Substitutions in a minibinder directed at a DUF1573 domain-containing protein

The target is a DUF1573 domain-containing protein from Parabacteroides goldsteinii.

Target sequence: MKLLERYDFTVLYKNEGKENIKLKSVDTFCGCLTEKDFNHIVSSGELGTLSLSYLPQEIGYIEHYIFLYFEEQEDPVCFKIKGIVKAVE

Starting binder sequence: GEEAPIRFVEERIQRFEAVFESESNPKWSIKVLAVLIEMARSIEKRLERMLDEADDKANRKRLRSLLKRIRRIIKRIKKRLKRAEKAAAS

Predicted starting complex, target first:
């Protein structure tokens, strides 16, 4: 990844439960990483998608946690993205 | 310069602080609280490195202030974690 270049990517998540799940919101704890779009309701056994946009603002190894908040769940689902950001040549 | 990296870290701390300033403070599990500590420790370590490298007096003062802020957040998360661990043991 290059510093101050925008990168779009998609996260897939599977509903392995018996009930529909609804993704209410996403928190990235950084203005550098924003959600663009996501499936709100995912049926049992189906895949949901979360589209993200990342604008790297620091050079070197990066890690960013993303919290997914589902309806009727107290805890968010937490996952981490990792990468290396280089200076623009 | 140093201004853009400092603003970036300051923004991240502000977002962390907003989590704990809401009237509806989340009651998160031990697992989630551990993630929050990991995140906050990462910011603390970055600030310590930035302070070690900074020469400008104004920047050093700003970095020390940010370091105090993130350390307060860590203390608050640790408090919640202790309460959650105690509740799980009963």
């Amino acid at each position: 990844m290059k510093l101050l270049e925008r990168y779009d990517f998609t996260v897939l998540y599977k509903n392995e439960g018996k009930e529909n799940i609804k993704l209410k919101s996403v928190d990235t704890f950084c203005g550098c990483l924003t959600e663009k779009d996501f499936n709100h309701i995912v049926s049992s056994g189906e895949l949901g998608t979360l589209s993200l946009s990342y604008l790297p603002q620091e050079i070197g190894y990066i890690e960013h946690y993303i919290f997914l908040y589902f309806e009727e769940q107290e805890d968010p689902v937490c996952f981490k993205i990792k990468g290396i950001v280089k200076a623009v040549e | 310069g140093e201004e853009a990296p400092i603003r970036f870290v300051e923004e991240r701390i502000q977002r962390f602080e907003a989590v704990f300033e809401s009237e509806s403070n989340p009651k998160w599990s031990i697992k989630v609280l551990a993630v929050l500590i990991e995140m906050a420790r990462s910011i603390e370590k970055r600030l310590e490195r930035m302070l070690d490298e900074a020469d400008d007096k104004a920047n050093r003062k700003r970095l020390r202030s940010l370091l105090k802020r993130i350390r307060r957040i860590i203390k608050r998360i640790k408090k919640r974690l202790k309460r959650a661990e105690k509740a799980a043991a009963s």

All structures and binding outcomes are computed predictions of the interface, and none has been tested experimentally.

1. The starting binder, the first parent, receives p.Val32Ile/p.Met39Pro in helix 2. Val32 rests against target Asp75, Pro76 and Cys78, and Met39 against target Phe29, Tyr65 and Phe67. Predicted binding is sharply down from the parent. No reliable bound arrangement emerges. Proline probably disrupts the helix while removing a side chain suited to the aromatic surface, although the isoleucine may also contribute. The parent is kept.

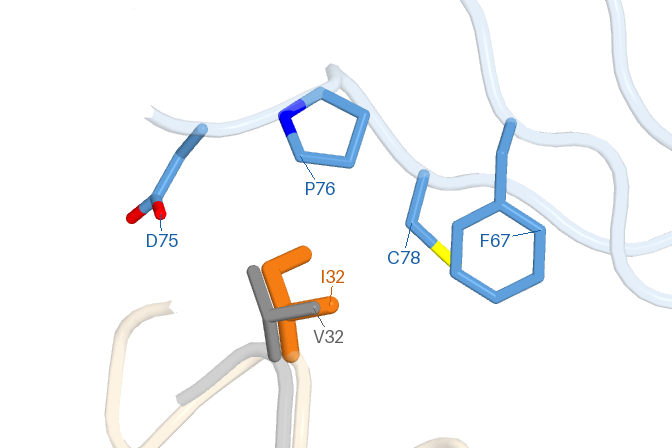
The p.Val32Ile site near target Phe67, Asp75, Pro76 and Cys78, with the old side chain gray, the new one orange and target residues blue. Dashes in these pictures mark polar contacts in a single prediction; the discussion ignores those that don't recur across predictions.

2. In helix 1, p.Glu11Met/p.Val19Asp replaces a glutamate that grazes target Gly31 and a valine that contacts target Phe29. The modelled strength of binding shrinks greatly. The complex cannot be placed with confidence. Burying a carboxylate against a phenyl ring is a plausible cost, but it cannot be separated from the effect of Met11. Neither substitution is retained.

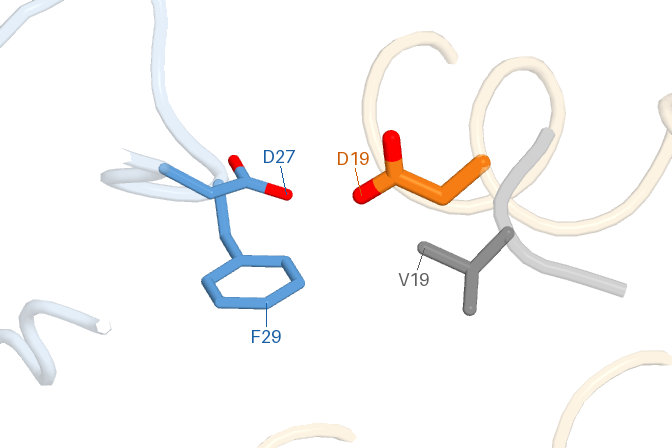
The p.Val19Asp site with target Asp27 and Phe29.

3. The pair p.Phe8Trp/p.Leu36Ala alters both helices. Phe8 lies against target Cys30, Cys32, Gln57 and Glu58, and Leu36 against target Phe67. The change is predicted neither to help nor to hurt binding appreciably. Trp8 keeps Gln57 and reaches target Leu4, while Ala36 has no lasting contact. Binder Arg12 engages Cys30 and Glu58, and binder Glu38 loses its salt bridge to target Lys80. Gains and losses may cancel, and the parent stands.

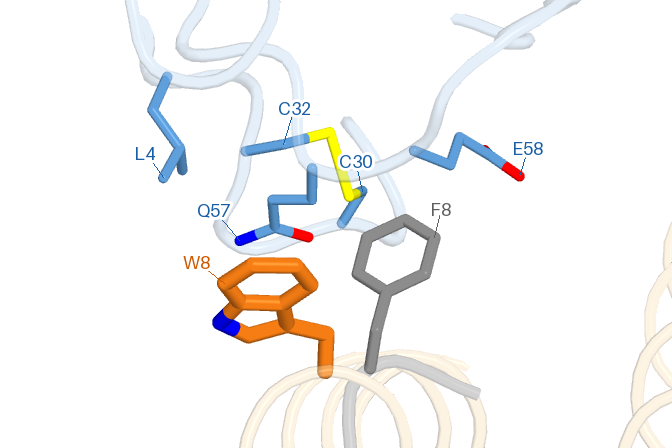
The p.Phe8Trp site with target Leu4, Cys30, Cys32, Gln57 and Glu58.

4. The substitution p.Ser29His falls in the loop between helices 1 and 2, where Ser29 hydrogen-bonds to target Asp75 through both side chain and backbone. In its presence, predicted binding appears diminished. Only the backbone bond survives, suggesting that a small hydroxyl meets this carboxylate at a geometry the bulkier imidazole cannot match. Serine stays.

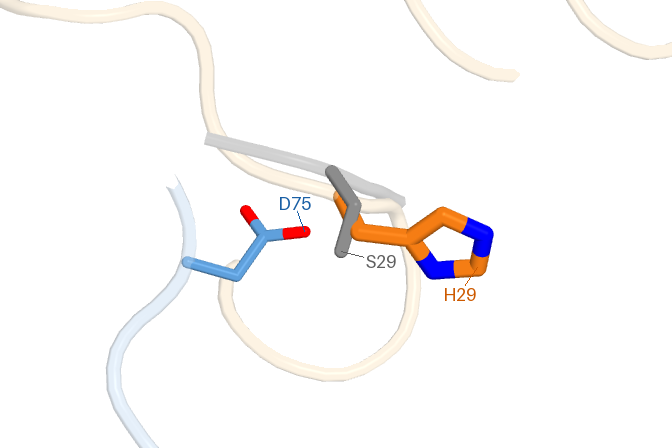
The p.Ser29His site with target Asp75.

5. Neither residue replaced in p.Phe16Val/p.Ser42Ile, in helices 1 and 2 respectively, touches the target consistently. Compared with the parent, the design produces tighter predicted binding. Ile42 settles against target Glu63 and Tyr65, and binder Arg12 gains a salt bridge to target Glu58. Added nonpolar contact with the tyrosine ring is a likely benefit, although Val16, still out of contact, could act indirectly. This design becomes the parent.

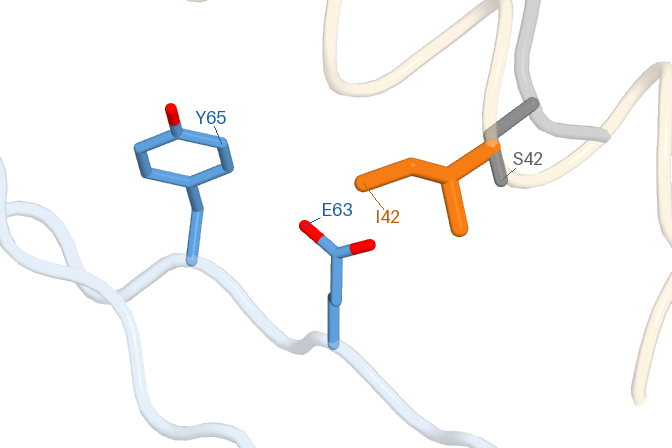
The p.Ser42Ile site with target Glu63 and Tyr65.

6. The design p.Ser29Lys/p.Glu38Trp replaces the loop serine bonded to target Asp75 and a glutamate in helix 2. Glu38 contacts and hydrogen-bonds to target Tyr65 and pairs with Lys80, though it lies near the like-charged Glu63. Computed binding is far down from the parent. The model finds no dependable docking. Both new side chains are larger and may be unable to reproduce the original polar contacts. Both are discarded.

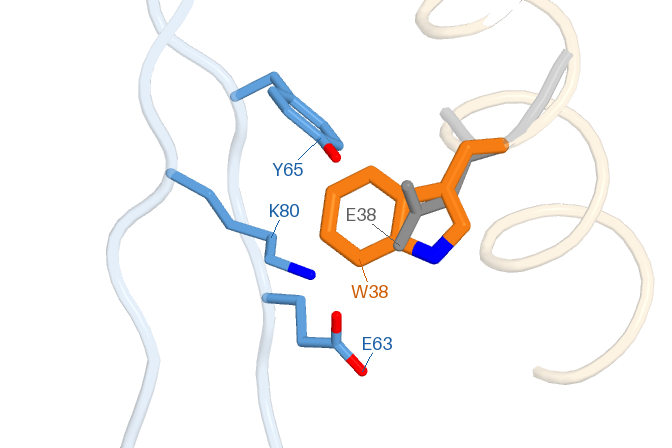
The p.Glu38Trp variant laid onto the earlier design's pose, with target Glu63, Tyr65 and Lys80.

7. In p.Lys27Met/p.Glu38Gln, the loop lysine lying against target Glu74 and the glutamate facing target Tyr65 and Lys80 both become uncharged. The predicted strength of binding shrinks markedly. Met27 only brushes Glu74, and Gln38 stays against Tyr65 without the hydrogen bond or salt bridge. Poorer charge complementarity may be responsible, although design 3 loses the same salt bridge at no net cost. The parent is unchanged.

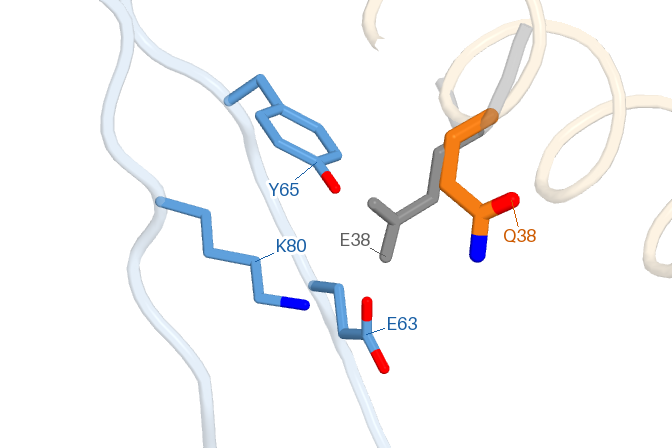
The p.Glu38Gln site with target Glu63, Tyr65 and Lys80.

8. Next is p.Arg12Lys/p.Trp28Ile. Arg12, in helix 1, pairs with target Glu58, while the loop residue Trp28 covers target Phe67, Tyr69 and Pro76 and hydrogen-bonds to the Glu74 backbone. The substitutions are predicted to hurt binding severely. No credible complex results. Lysine preserves the charge but not the guanidinium geometry, and isoleucine lacks the breadth and hydrogen-bond donor of the indole, so either could matter. Neither is carried forward.

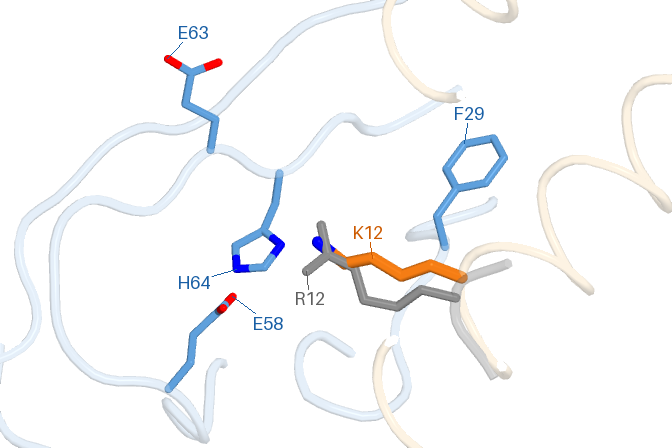
The p.Arg12Lys site with target Phe29, Glu58, Glu63 and His64.

9. The pair p.Glu11Asn/p.Glu23Tyr removes the helix 1 glutamate that skims target Gly31 and a loop glutamate with no persistent contact. Modelled binding appears diminished. Tyr23 reaches target Tyr69, but Asn11 makes no stable contact and binder Trp28 loses its bond to the backbone of target Glu74. The added aromatic contact apparently fails to offset these losses, and the parent remains.

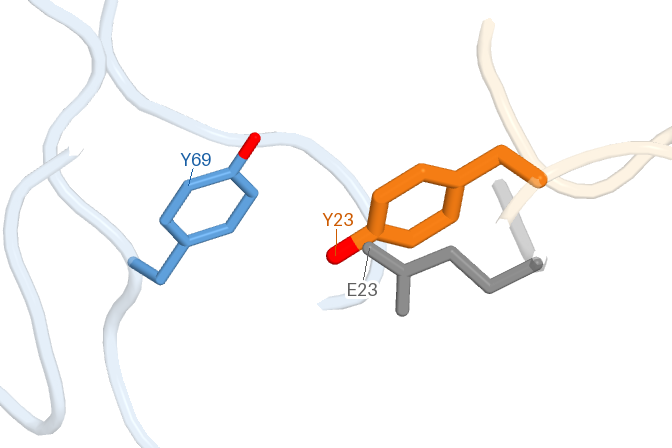
The p.Glu23Tyr site with target Tyr69.

10. In p.Ser29Arg/p.Arg46Trp, the serine at target Asp75 changes together with a helix 2 arginine that pairs with target Glu58 and bonds to the Ile59 backbone. Relative to the parent, predicted binding is much looser. The binder has no well-defined placement. Tryptophan cannot supply the salt bridge, and Arg29 may share the poor fit of other large residues at that position. The design is set aside.

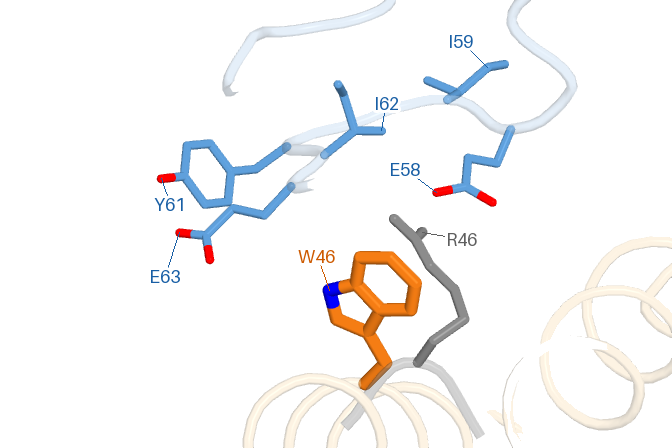
The p.Arg46Trp site with target Glu58, Ile59, Tyr61, Ile62 and Glu63.

11. The single substitution p.Trp28Val removes the indole that spans target Phe67, Tyr69 and Pro76 and bonds to the Glu74 backbone. Predicted binding is steeply down. Val28 makes no sustained contact, binder Lys27 leaves Glu74, and binder Ser29 loses its backbone bond to target Asp75. In this parent the tryptophan seems to hold the surrounding loop against the target, and its loss could suffice to explain design 8. Trp28 is retained.

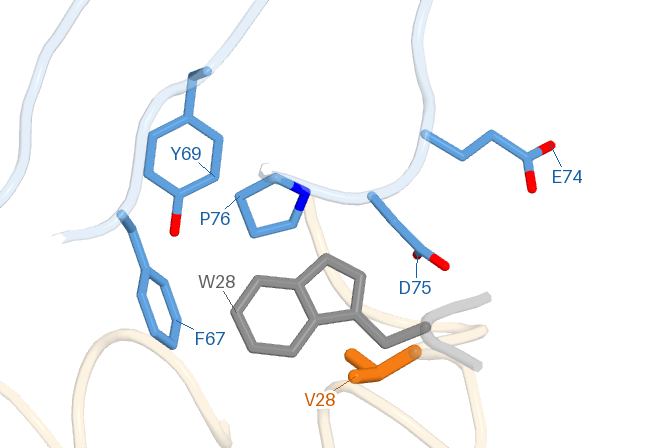
The p.Trp28Val site with target Phe67, Tyr69, Glu74, Asp75 and Pro76.

12. In helix 1, p.Val19Trp enlarges a residue whose only partner is target Phe29. The computed strength of binding grows. Trp19 spans Phe29 and Phe67 and hydrogen-bonds to target Tyr69, and binder Val32 also reaches Phe67. Binder Trp28 gives up Phe67 and its bond to target Glu74, and binder Lys27 leaves Glu74. The new indole, with its broad face and polar NH, appears to more than compensate at the aromatic patch. This design is the new parent.

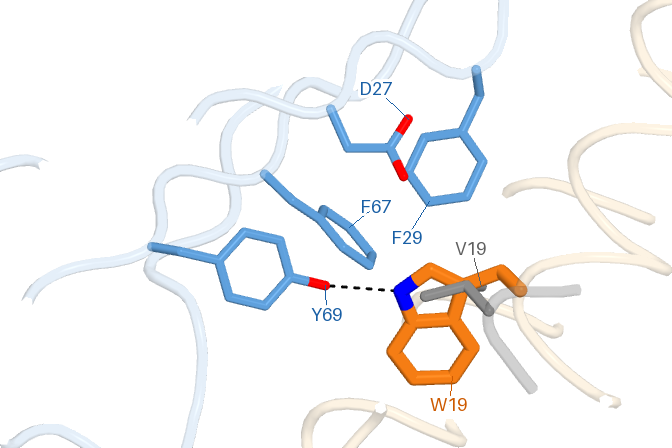
The p.Val19Trp site with target Asp27, Phe29, Phe67 and Tyr69.

13. Both parts of p.Phe8His/p.Glu11Asp lie in helix 1. Phe8 contacts target Cys30, Cys32, Gln57 and Glu58, and Glu11 now bonds to the Gly31 backbone. Together they are predicted to help binding. His8 loses Cys30 but adds hydrogen bonds to Gln57 and Glu58, while Asp11 preserves the Gly31 bond. Binder Arg12 meets Cys30, and binder Pro26 meets target Asp75 and Pro76. A polar ring plausibly suits this polar edge, though the two effects are not separated. Both substitutions pass into the parent.

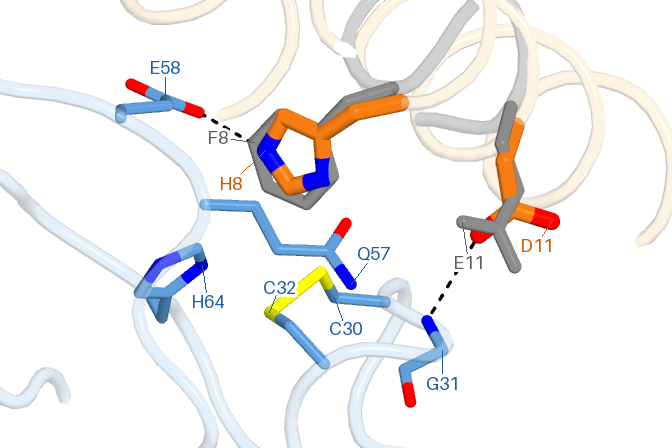
The p.Phe8His/p.Glu11Asp sites with target Cys30, Gly31, Cys32, Gln57, Glu58 and His64.

14. The design p.Ile42Asp/p.Arg46Glu makes two helix 2 positions acidic. Ile42 rests on target Glu63 and Tyr65, while Arg46 pairs with target Glu58 and bonds to the backbones of Ile59 and Tyr61. Predicted binding appears greatly diminished. Asp42 now sits near Glu63 and Glu46 near Glu58, and binder Arg12 loses a bond to the Glu63 backbone. Repulsion probably compounds the loss of the original contacts. The parent is kept.

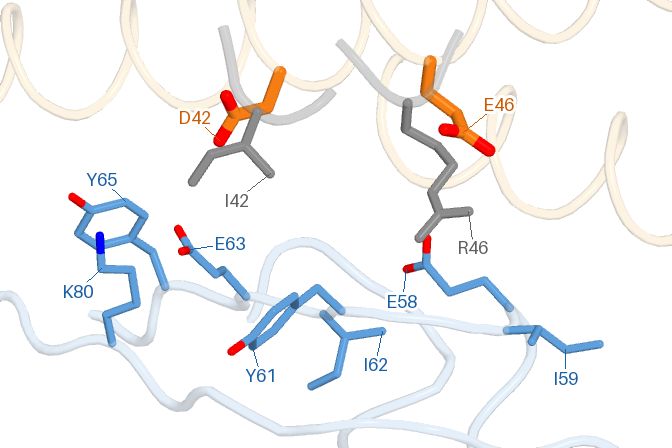
The p.Ile42Asp/p.Arg46Glu sites with target Glu58, Ile59, Tyr61, Ile62, Glu63, Tyr65 and Lys80.

15. Also in helix 2, p.Val35Ile/p.Glu38Asp replaces a valine against target Tyr65, Phe67 and Cys78 and a glutamate that now touches Tyr65 and lies near Glu63. The design produces roughly equivalent predicted binding. Ile35 keeps the same partners, and Asp38 hydrogen-bonds to Tyr65 and pairs with target Lys80, but binder Leu36 loses contact with target Phe29. Conserving each residue's chemistry seems to be tolerated without net gain, so the parent stands.

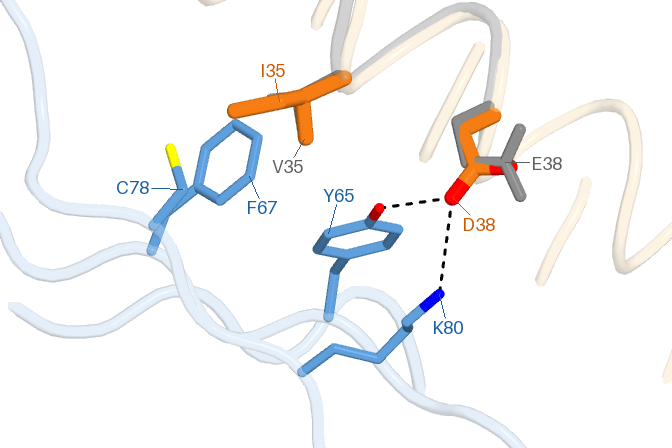
The p.Val35Ile/p.Glu38Asp sites with target Tyr65, Phe67, Cys78 and Lys80.

16. In p.Arg12Tyr/p.Asn25Ala, the arginine engaging target Cys30, Glu58 and the Glu63 backbone is replaced along with a loop asparagine bonded to target Tyr69. Modelled binding is far down from the parent. The binder shifts, with Tyr12 against target Phe29 and Ala25 out of contact. Binder His8 leaves Glu58, and binder Asp11 leaves target Gly31. New contacts, including a salt bridge from binder Arg15 to target Asp27, apparently cannot replace the lost polar anchors. Neither substitution is adopted.

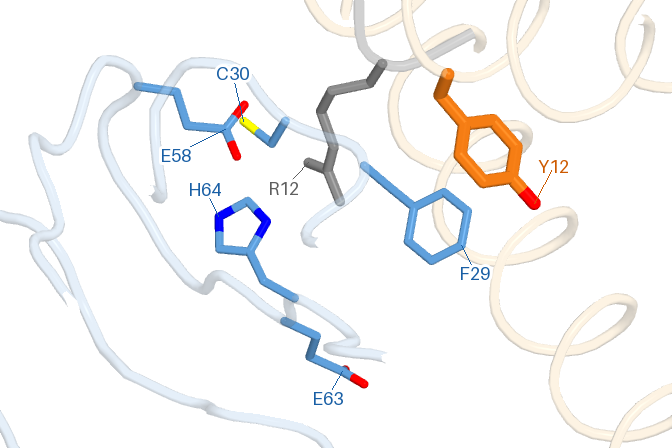
The p.Arg12Tyr site with target Phe29, Cys30, Glu58, Glu63 and His64.

17. Alone, p.Arg12Glu reverses the charge of the residue that touches target Cys30, pairs with Glu58 and bonds to the Glu63 backbone. The predicted strength of binding shrinks. Glu12 keeps Cys30 but faces the like-charged Glu58. Binder His8 loses target Cys32 and its bonds to Gln57 and Glu58, although binder Arg15 gains a bond to the backbone of target Thr28. Arginine therefore seems to support neighbouring contacts as well as its own, and it stays.

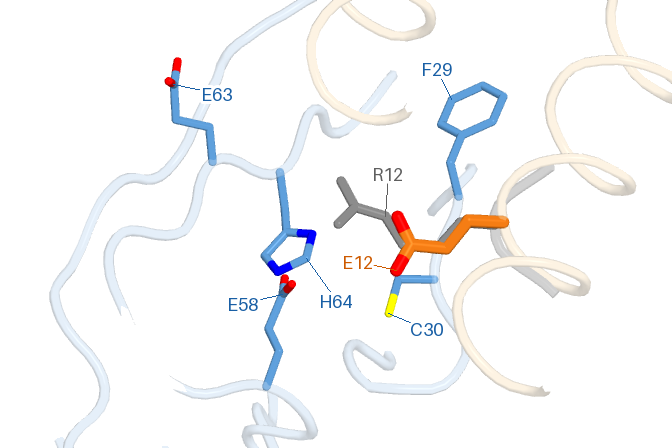
The p.Arg12Glu site with target Phe29, Cys30, Glu58, Glu63 and His64.

18. The pair p.Asp11His/p.Trp19Met replaces the aspartate bonded to target Gly31 and the tryptophan engaging target Phe29, Phe67 and Tyr69. It is predicted to hurt binding substantially. Met19 retains both phenylalanines but not the Tyr69 bond, and His11 has no regular partner. Binder Pro26 leaves target Asp75 and Pro76. Binder Leu36 replaces Val32 at Phe67, and binder Arg15 pairs with target Asp27. The missing hydrogen bonds are a likely cost, with neither isolated. The parent is unchanged.

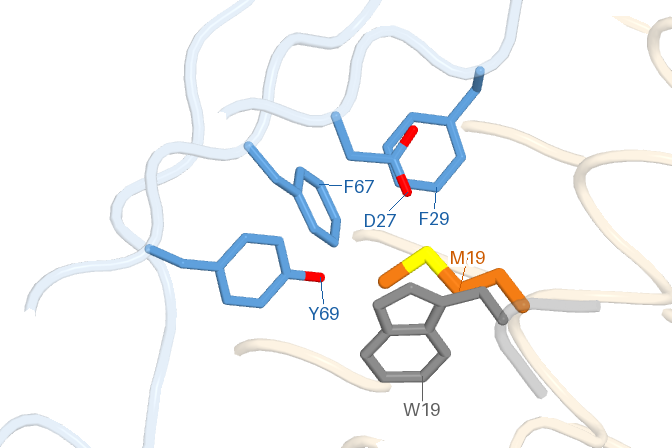
The p.Trp19Met site with target Asp27, Phe29, Phe67 and Tyr69.

19. The design p.Arg15Asn/p.Met39Asp alters a helix 1 arginine lying along target Phe29 and Cys30 and the methionine against target Phe29, Tyr65 and Phe67. Computed binding appears strongly diminished. No trustworthy binding mode is obtained. Both replacements shorten side chains covering Phe29, and aspartate would bring charge into the aromatic patch, so both may contribute. Neither is kept.

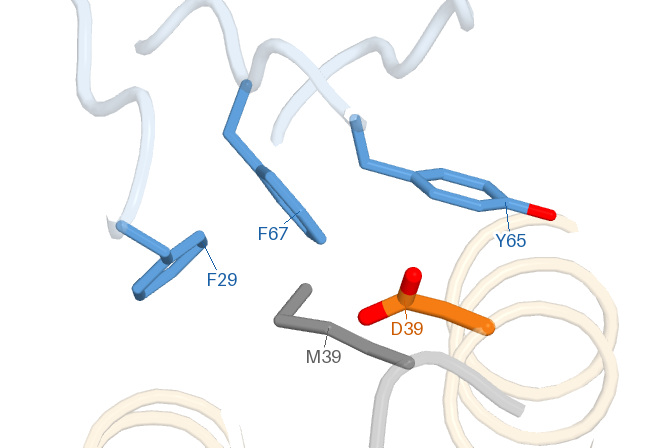
The p.Met39Asp site with target Phe29, Tyr65 and Phe67.

The best design overall is design 13, which carries p.Phe8His/p.Glu11Asp/p.Phe16Val/p.Val19Trp/p.Ser42Ile. Its interface is modelled with confidence, and its predicted binding is far better than that of the starting binder.

Final binder sequence: GEEAPIRHVEDRIQRVEAWFESESNPKWSIKVLAVLIEMARIIEKRLERMLDEADDKANRKRLRSLLKRIRRIIKRIKKRLKRAEKAAAS

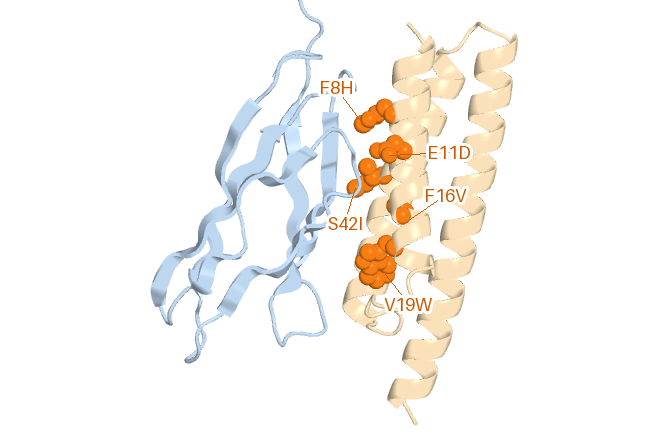
The whole final complex, with the target pale blue, the binder pale orange and side chains that differ from the start as orange spheres.

The predictions favor nonpolar cover over target Phe29, Tyr65 and Phe67, supplied by binder Trp19, Val32, Val35, Leu36, Met39 and Ile42, with Arg15 lying along Phe29. Tryptophan at position 19 also bonds to target Tyr69, as does binder Asn25. Around target Glu58, they favor arginines at binder positions 12 and 46, a hydrogen-bonding ring at 8, and an acidic residue at 11 to meet the Gly31 backbone. In the binder loop, they favor a small hydroxyl at 29 for target Asp75. Trp28 is best left intact, although its importance is shown only before Trp19 arrives and it has no steady contact in the final model. Binder position 38, near target Tyr65 and Lys80, appears to accept either acidic residue.

The predictions disfavor acidic side chains facing target Glu58 or the aromatic patch, including at binder position 42, as well as proline within helix 2 and bulky residues at position 29. Many of these preferences rest on paired substitutions, and the most direct computed support is for Arg12, Trp19, Trp28 and Ser29.